# Changing an antibody Fv against a DUF86 domain-containing protein

The target is a DUF86 domain-containing protein, or possibly one domain of it.

Target sequence: MSRDDAYLLDLLLMAKDAHEFTKNQTRESFLSDRKGQYAVIRCLEVIGEVSKRLSPETIRRFSSIEWSSMARMRDMLIHSYGKVDLDEIWDTVKEDIPHLIATLEPCIDEFERQ

Starting Fv, numbered sequentially along each chain: VH: EVQLVESGGGLVQPGGSLRLSCAASGFDFDLFSSHWVRQSPGKGLEWVARIGLLMGRTRYADSVKGRFTISADTSKNTAYLQMNSLRAEDTAIYYCSRYRETPDEVEDYWGQGTLVTVSS VL: DIQMTQSPILLSASVGDRVTITCRASQDIGSLLAWYQQRTNGSPRLLIYSASTLQSGVPSRFSGSRSGTDFTLTISSLQPEDEADYYCQQTDTSRFTFGAGTKVEIK

Folding the sequences together gives this model.
């Protein structure tokens, strides 16, 4: 559990970064912001890598999170070399990341008691 | 060569069901989102449904939500549209398309369409 | 949903004419507007994306522009093969919307 707590904290911080990097953007501005695209993609890669490393117990505890989808997302991002559909990146950040933050943020004190 | 081939259209009575398929070849299926777009006789294009392959998120036009389900099988390079509770206004040519936007370009591919007729 | 009001519905012109088709979005969509061509019995073909960027392989006589929520497709010198239906599409939301279309006929 404490190893998973460190993973979940890393994931939460990456999710918050992805949100922060895009909170003042529109879809249009994101599609033209190459640096922002790379920064967000890196955040999503880390989120997906963490998702692969969590124990089954943690997966069941946070069963509303699409862990297997995020793990597969990481594999696609790595193999694409940045050729993935940017609309999908934007939609992930705007439609999936908020749920991740809302689910894990209330538990942050528990994760940090390392 | 990129090819998209729709199949599964036909004549069906109101309330019936059909499953459309869109088989793709000639590109990396996983890098594109999949769309269905329809065109009723004498009318223009109407976007119907979208599935993104990054997270599997689906989106539907209000006119079909709750009745149609888009899905994909990446091992077969195929997208599907399950159409239930069909109505006369669903009569149209159904096109599949694949779309990708990268920093440098947009790639957009369309099939030839498959006709769905919903009639008594 | 964002509504796209396209005009005219029908346009008749001669070969060599300058042709203009307009599309108005019901809200600000930035430049996230595409133009499609569909010839008789054909599938749609992307002409322009991001309001003004010409898709690869599309003749340079096609161009697009934006003024606020108003978008314009221009054909600088109409050719016989340009006889088709033309559609705008907004791509600013995940729920795409097409205009009603414009039929371009050669006189």
């Amino acid at each position: 559990m404490s190893r998973d707590d460190a993973y979940l904290l890393d994931l939460l911080l990456m999710a918050k970064d992805a949100h922060e990097f895009t909170k003042n953007q529109t879809r249009e501005s994101f599609l033209s912001d190459r640096k922002g695209q790379y920064a967000v993609i890196r955040c999503l890669e880390v989120i997906g890598e963490v998702s692969k490393r969590l124990s089954p117990e943690t997966i069941r505890r946070f069963s509303s999170i699409e862990w297997s989808s995020m793990a597969r997302m990481r594999d696609m991002l790595i193999h694409s070399y940045g050729k993935v559909d940017l609309d999908e990146i934007w939609d992930t950040v705007k439609e999936d990341i908020p749920h991740l933050i809302a689910t894990l943020e209330p538990c942050i004190d528990e994760f940090e008691r390392q | 060569e990129v090819q998209l081939v729709e199949s599964g259209g036909g004549l069906v009575q109101p309330g019936g069901s059909l499953r459309l398929s869109c088989a793709a070849s000639g590109f990396d299926f996983d890098l594109f989102s999949s769309h269905w777009v329809r065109q009723s006789p004498g009318k223009g294009l109407e976007w119907v449904a979208r599935i993104g392959l990054l997270m599997g998120r689906t989106r539907y036009a209000d006119s079909v939500k709750g009745r149609f389900t888009i899905s994909a099988d990446t091992s077969k390079n195929t997208a599907y549209l399950q159409m239930n509770s069909l109505r006369a206004e669903d009569t149209a040519i159904y096109y599949c398309s694949r779309y990708r936007e990268t920093p440098d370009e947009v790639e957009d591919y369309w099939g030839q369409g498959t006709l769905v007729t919903v009639s008594s | 949903d964002i509504q796209m009001t396209q005009s005219p519905i029908l346009l008749s012109a001669s070969v060599g004419d300058r042709v203009t088709i307009t599309c108005r979005a019901s809200q600000d969509i930035g430049s996230l507007l595409a133009w499609y061509q569909q010839r008789t019995n054909g599938s749609p073909r992307l002409l322009i994306y991001s309001a003004s960027t010409l898709q690869s392989g599309v003749p340079s006589r096609f161009s697009g522009s934006r003024s606020g929520t108003d978008f314009t497709l221009t054909i600088s010198s109409l050719q016989p093969e340009d006889e088709a239906d033309y559609y705008c599409q907004q791509t600013d939301t995940s729920r795409f919307t097409f205009g009603a279309g414009t039929k371009v006929e050669i006189k």

All structures and outcomes here are computed rather than measured, so real binding may differ.

## CDR-H1 and the light-chain loops

The first trial is H:L31I (H: and L: mark the heavy and light chains, and target residues have no prefix). The CDR-H1 leucine rests against S80 and K83. Bottom line on H:L31I: predicted binding is unaffected. Isoleucine keeps K83, gives up S80 and adds a backbone-to-backbone hydrogen bond with D85, apparently an even trade. The starting design remains the incumbent, the best so far and the base for each new change.

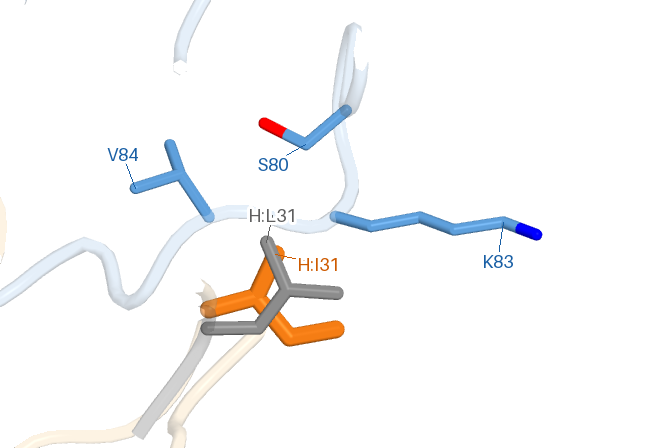
H:L31I beside S80, K83 and V84, with the old side chain gray, the new one orange and target residues blue. These views use one predicted model apiece and draw its polar contacts as dashes; a bond that most other predictions lack is treated as absent in the text.

L:D92N alters a CDR-L3 aspartate whose backbone hydrogen-bonds to R27. The expected effect is that binding gets neither stronger nor weaker. Asparagine keeps the bond, as one would expect of a main-chain contact, so the negative charge seems dispensable. Elsewhere, H:R59 loses its salt bridge to D91 at no evident net cost.

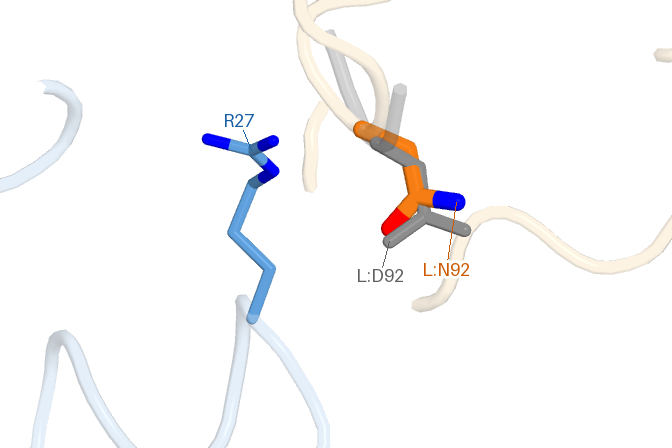
L:D92N beside target R27.

In CDR-L1, L:G30Y replaces a glycine that only grazes E28. Modelled engagement of the target persists unchanged. The ring lies against T26 and E28, but L:L32 loses touch with target L31, which may cancel any gain. The incumbent stays.

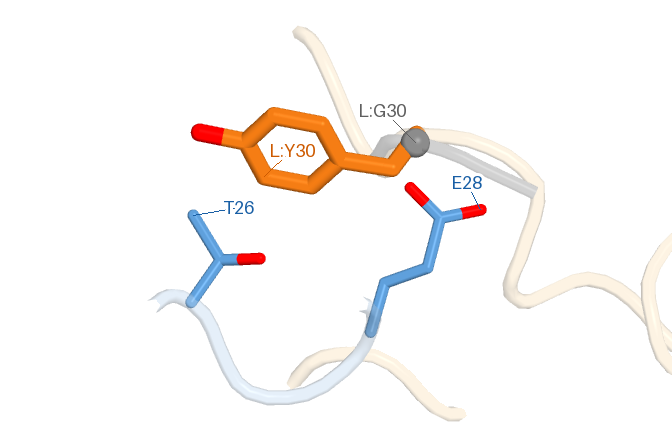
L:G30Y with target T26 and E28.

L:D92Y returns to the aspartate whose backbone meets R27. This is predicted to leave the binder holding the target less tightly, and the change is dropped. The backbone bond survives, so the contacts do not explain the loss. Since asparagine is tolerated, the ring's bulk is a better suspect than the missing charge.

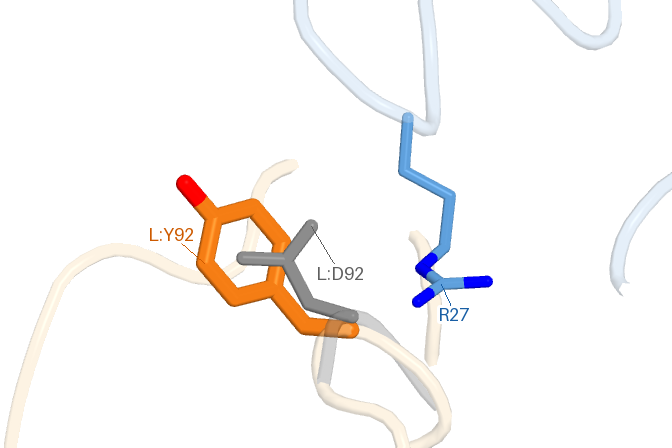
L:D92Y next to target R27.

L:S31N changes a CDR-L1 serine that hydrogen-bonds to E28 through both backbone and side chain. The bottom line is no predicted difference in binding. Asparagine reproduces the bonding and leans on E28 a little more. Either small polar residue seems able to serve this carboxylate, and the incumbent keeps serine.

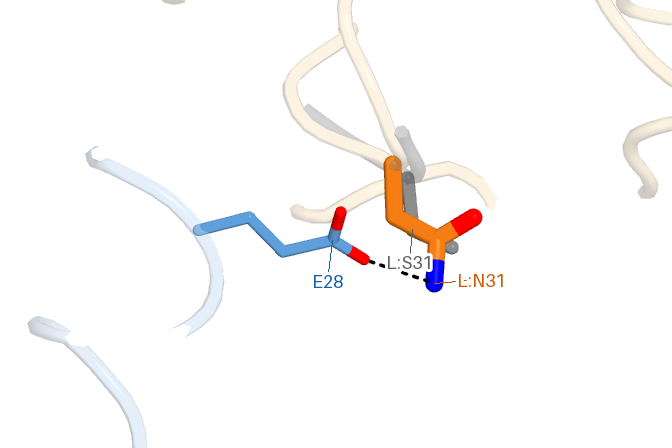
L:S31N alongside target E28.

Back in CDR-H1, H:S33N replaces a serine hydrogen-bonded to D85. Its predicted effect on binding strength is neutral. Asparagine preserves the bond and reaches E88, while H:L54 comes away from M76. The gain and loss may offset each other, and the change is not kept.

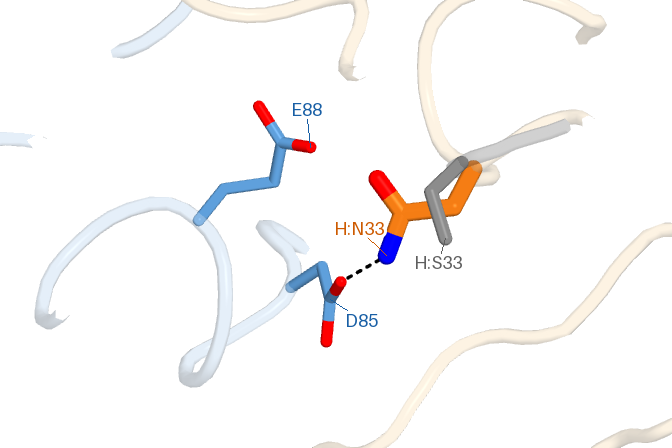
H:S33N with target D85 and E88.

H:L31Q puts a polar side chain where leucine touches S80 and K83. Computed engagement holds level with the incumbent. Glutamine retains S80 and lets go of K83, the reverse of isoleucine. Together, these variants suggest that neither contact is critical and that the position need not be hydrophobic.

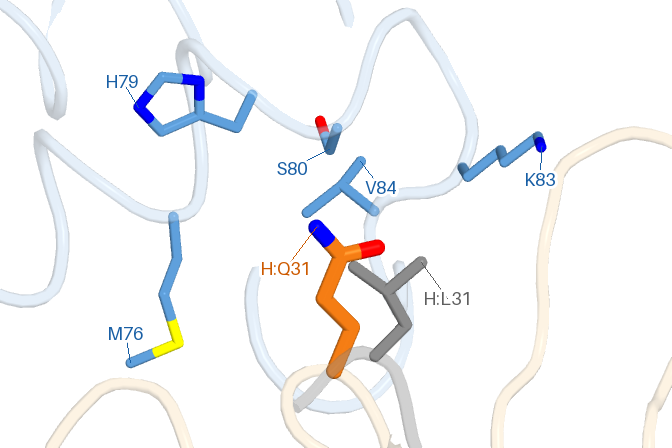
H:L31Q among target M76, H79, S80, K83 and V84.

## CDR-H2, CDR-H1 and CDR-L1

H:M55N removes a CDR-H2 methionine nestled against S69, M70, M73 and T92. The variant is predicted to bind just as tightly, although the loop's contacts are considerably rearranged. Asparagine leaves that patch for E88, touching it and forming hydrogen bonds that involve each partner's backbone. The backbones of H:L53 and H:L54 also bond to E88, and that of H:L54 to R72.

Against these gains, the salt bridges from H:R50 to E88 and H:R59 to D91 disappear, as does the hydrogen bond from H:R57 to the E95 backbone. The loop seems to exchange one workable arrangement for another, and methionine stays.

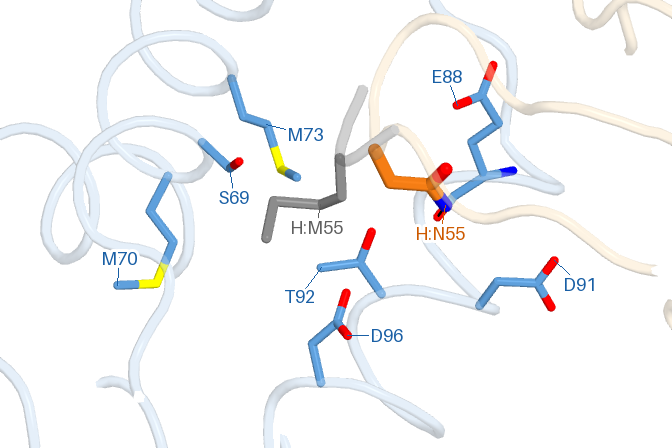
H:M55N with target S69, M70, M73, E88, D91, T92 and D96.

H:S33A strips away the CDR-H1 hydroxyl that bonds to D85. Bottom line: binding is expected to stay about the same. Alanine only brushes D85 and E88, H:R59 loses its bridge to D91, and H:E101 loses contact with target L31. With serine, asparagine and alanine performing alike, the hydrogen bond here appears to contribute little. The incumbent stands.

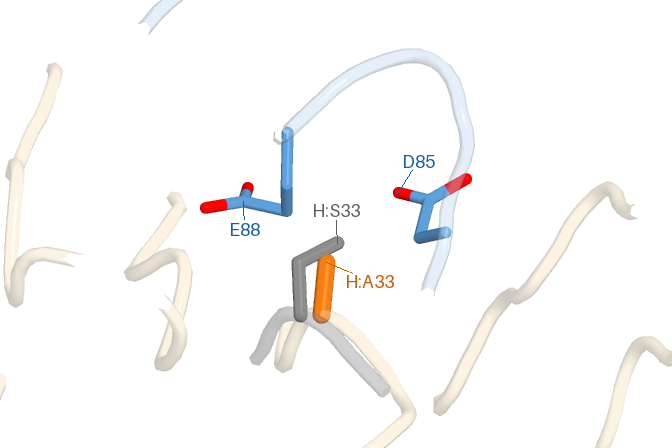
H:S33A near target D85 and E88.

L:L32Y enlarges the CDR-L1 leucine that sits against R27, E28 and target L31. The predicted effect is much weaker binding, and the change is discarded. The prediction cannot place this variant on the target with confidence, so there are no reliable contacts to read. Leucine may fill a snug space that cannot take a longer, rigid ring, but that remains an inference.

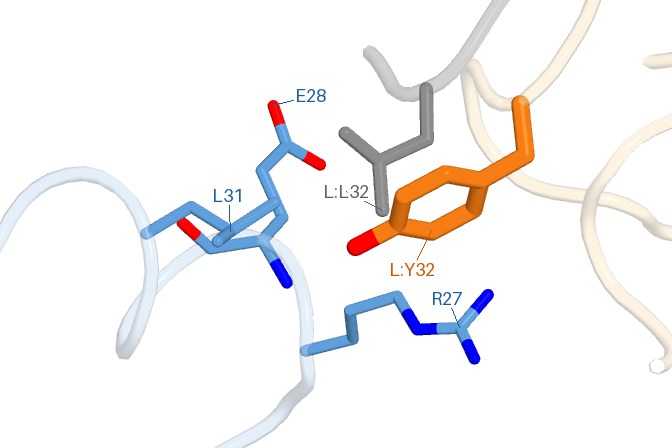
L:L32Y with target R27, E28 and L31.

H:L54F alters the CDR-H2 leucine lodged among M73, M76, L77, E88 and I89, a largely hydrophobic patch on the target's helices. Predicted engagement is essentially unchanged. Phenylalanine keeps all those neighbours and adds V84. Nearby, H:S33 meets E88, and H:L53 contacts M76 and bonds to E88 through its backbone, while H:M55 loses T92. The patch seems to have room for a ring without rewarding it, so the starting design is still the incumbent.

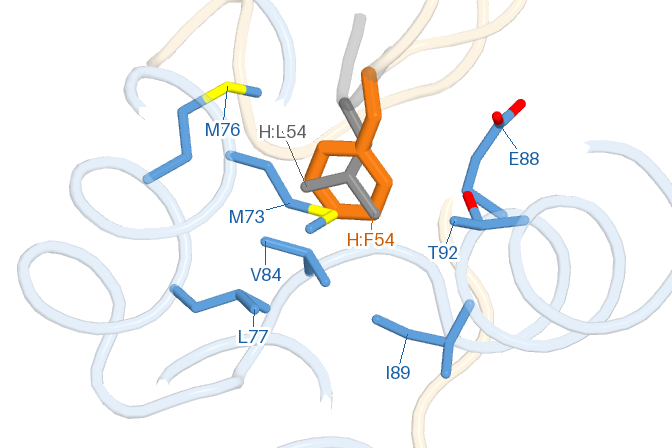
H:L54F among target M73, M76, L77, V84, E88, I89 and T92.

## CDR-H3 and the loops around it

H:E101R reverses a charge in CDR-H3. The glutamate touches target L31, and its backbone hydrogen-bonds to D85 and to the L86 backbone, but its carboxylate lies close to that of D87. H:E101R is expected to leave the binder gripping the target more tightly, and it becomes the incumbent.

Arginine preserves the backbone bonds and the L31 contact, and now lies along D87 and forms a salt bridge with it. The likely reason for the gain is that a repulsion between like charges gives way to a compatible pairing while the main-chain anchoring stays intact.

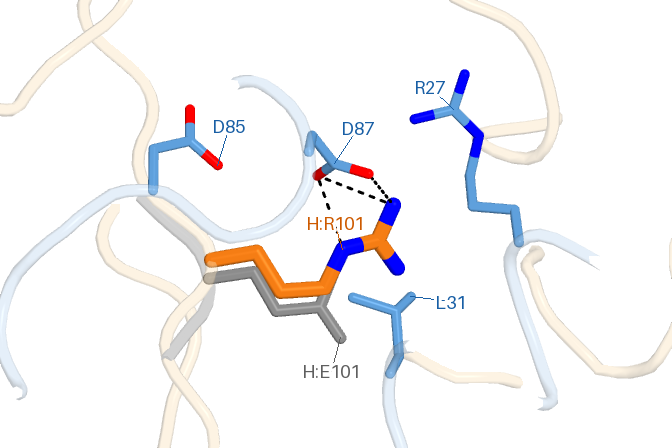
H:E101R with target R27, L31, D85 and D87.

On this new background, L:G30P replaces the CDR-L1 glycine that skims E28. The bottom line is that modelled binding is unaffected, so glycine stays. Proline makes fuller contact with E28, and the loop evidently tolerates its constrained backbone. As with tyrosine, extra contact at this edge seems to buy little.

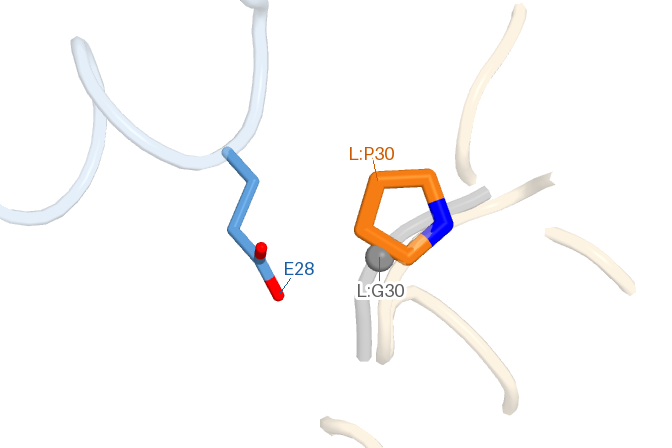
L:G30P beside target E28.

H:L53S shrinks a CDR-H2 leucine that has only glancing contact with R72, M76 and E88. The predicted effect is stronger binding, and the change joins H:E101R in the incumbent.

The backbone at H:S53 now hydrogen-bonds to R72 and E88. In addition, the H:L54 backbone bonds to E88, H:L31 reaches M76, and H:Y99 in CDR-H3 bonds to D87. The new bonds at H:S53 do not use its hydroxyl, which suggests that shedding a poorly used bulky side chain lets the loops settle better. Similar backbone bonds appear with H:M55N and H:L54F without a net gain, perhaps because those variants also give up other contacts.

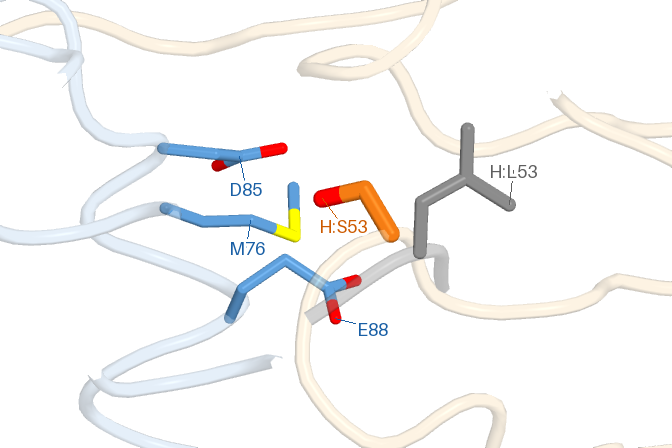
H:L53S with target M76, D85 and E88.

H:R101K exchanges the CDR-H3 arginine that touches target L31, forms a salt bridge with D87 and bonds through its backbone to D85 and L86. Predicted engagement persists unchanged, and arginine is retained. Lysine keeps the backbone bonds and still touches L31 and D87, but no salt bridge is seen. The earlier gain may therefore owe more to replacing the negative charge near D87 than to one particular ion pair. With no neutral residue tried, relief of repulsion cannot be separated from general attraction.

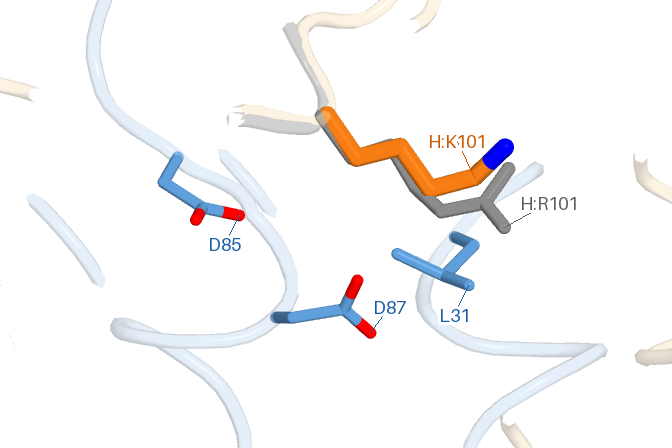
H:R101K with target L31, D85 and D87.

## The interface as a whole

The best design overall is H:L53S + H:E101R. It is predicted to bind far better than the starting Fv, and its modelled interface is confident.

Final sequence: VH: EVQLVESGGGLVQPGGSLRLSCAASGFDFDLFSSHWVRQSPGKGLEWVARIGSLMGRTRYADSVKGRFTISADTSKNTAYLQMNSLRAEDTAIYYCSRYRRTPDEVEDYWGQGTLVTVSS VL: DIQMTQSPILLSASVGDRVTITCRASQDIGSLLAWYQQRTNGSPRLLIYSASTLQSGVPSRFSGSRSGTDFTLTISSLQPEDEADYYCQQTDTSRFTFGAGTKVEIK

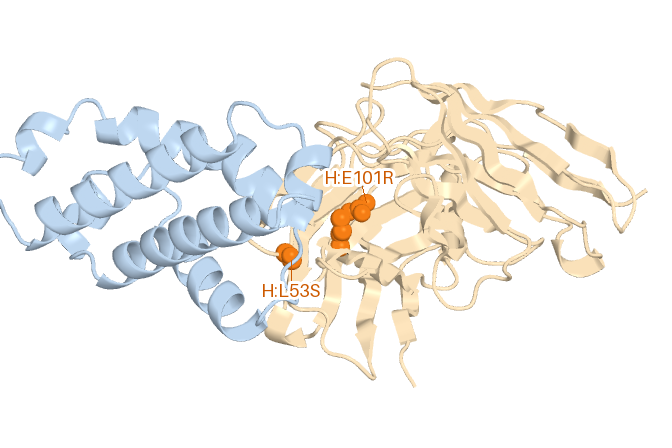
The whole final complex, with the target pale blue, the binder pale orange and the side chains that differ from the start as orange spheres.

The predictions favor a binder that complements the target's acidic stretch from D85 to D96. Position H:101 does best with a long basic side chain, arginine or lysine, beside D87, while its backbone holds D85 and L86. H:R50 pairs with E88 and D91, H:R57 with E95 and D96, and H:R59 with E95, while H:R100 lies along K83 and D85. None of these other arginines is varied, so their importance is inferred from contacts alone.

In CDR-H2, the predictions favor a small serine over leucine at H:53, with the backbone meeting R72 and E88. Next door at H:54, leucine or phenylalanine suits the hydrophobic patch of M73, M76, L77 and I89. Methionine at H:55 covers the adjoining surface, though asparagine does as well through different contacts.

On the light chain, they favor leucine at L:32 against R27, E28 and target L31, a small hydrogen-bonding residue at L:31, and aspartate or asparagine at L:92. Positions H:31, H:33 and L:30 accept every substitution tried, with no predicted gain. What to avoid is a negative charge at H:101 and tyrosine at L:92 or, above all, at L:32.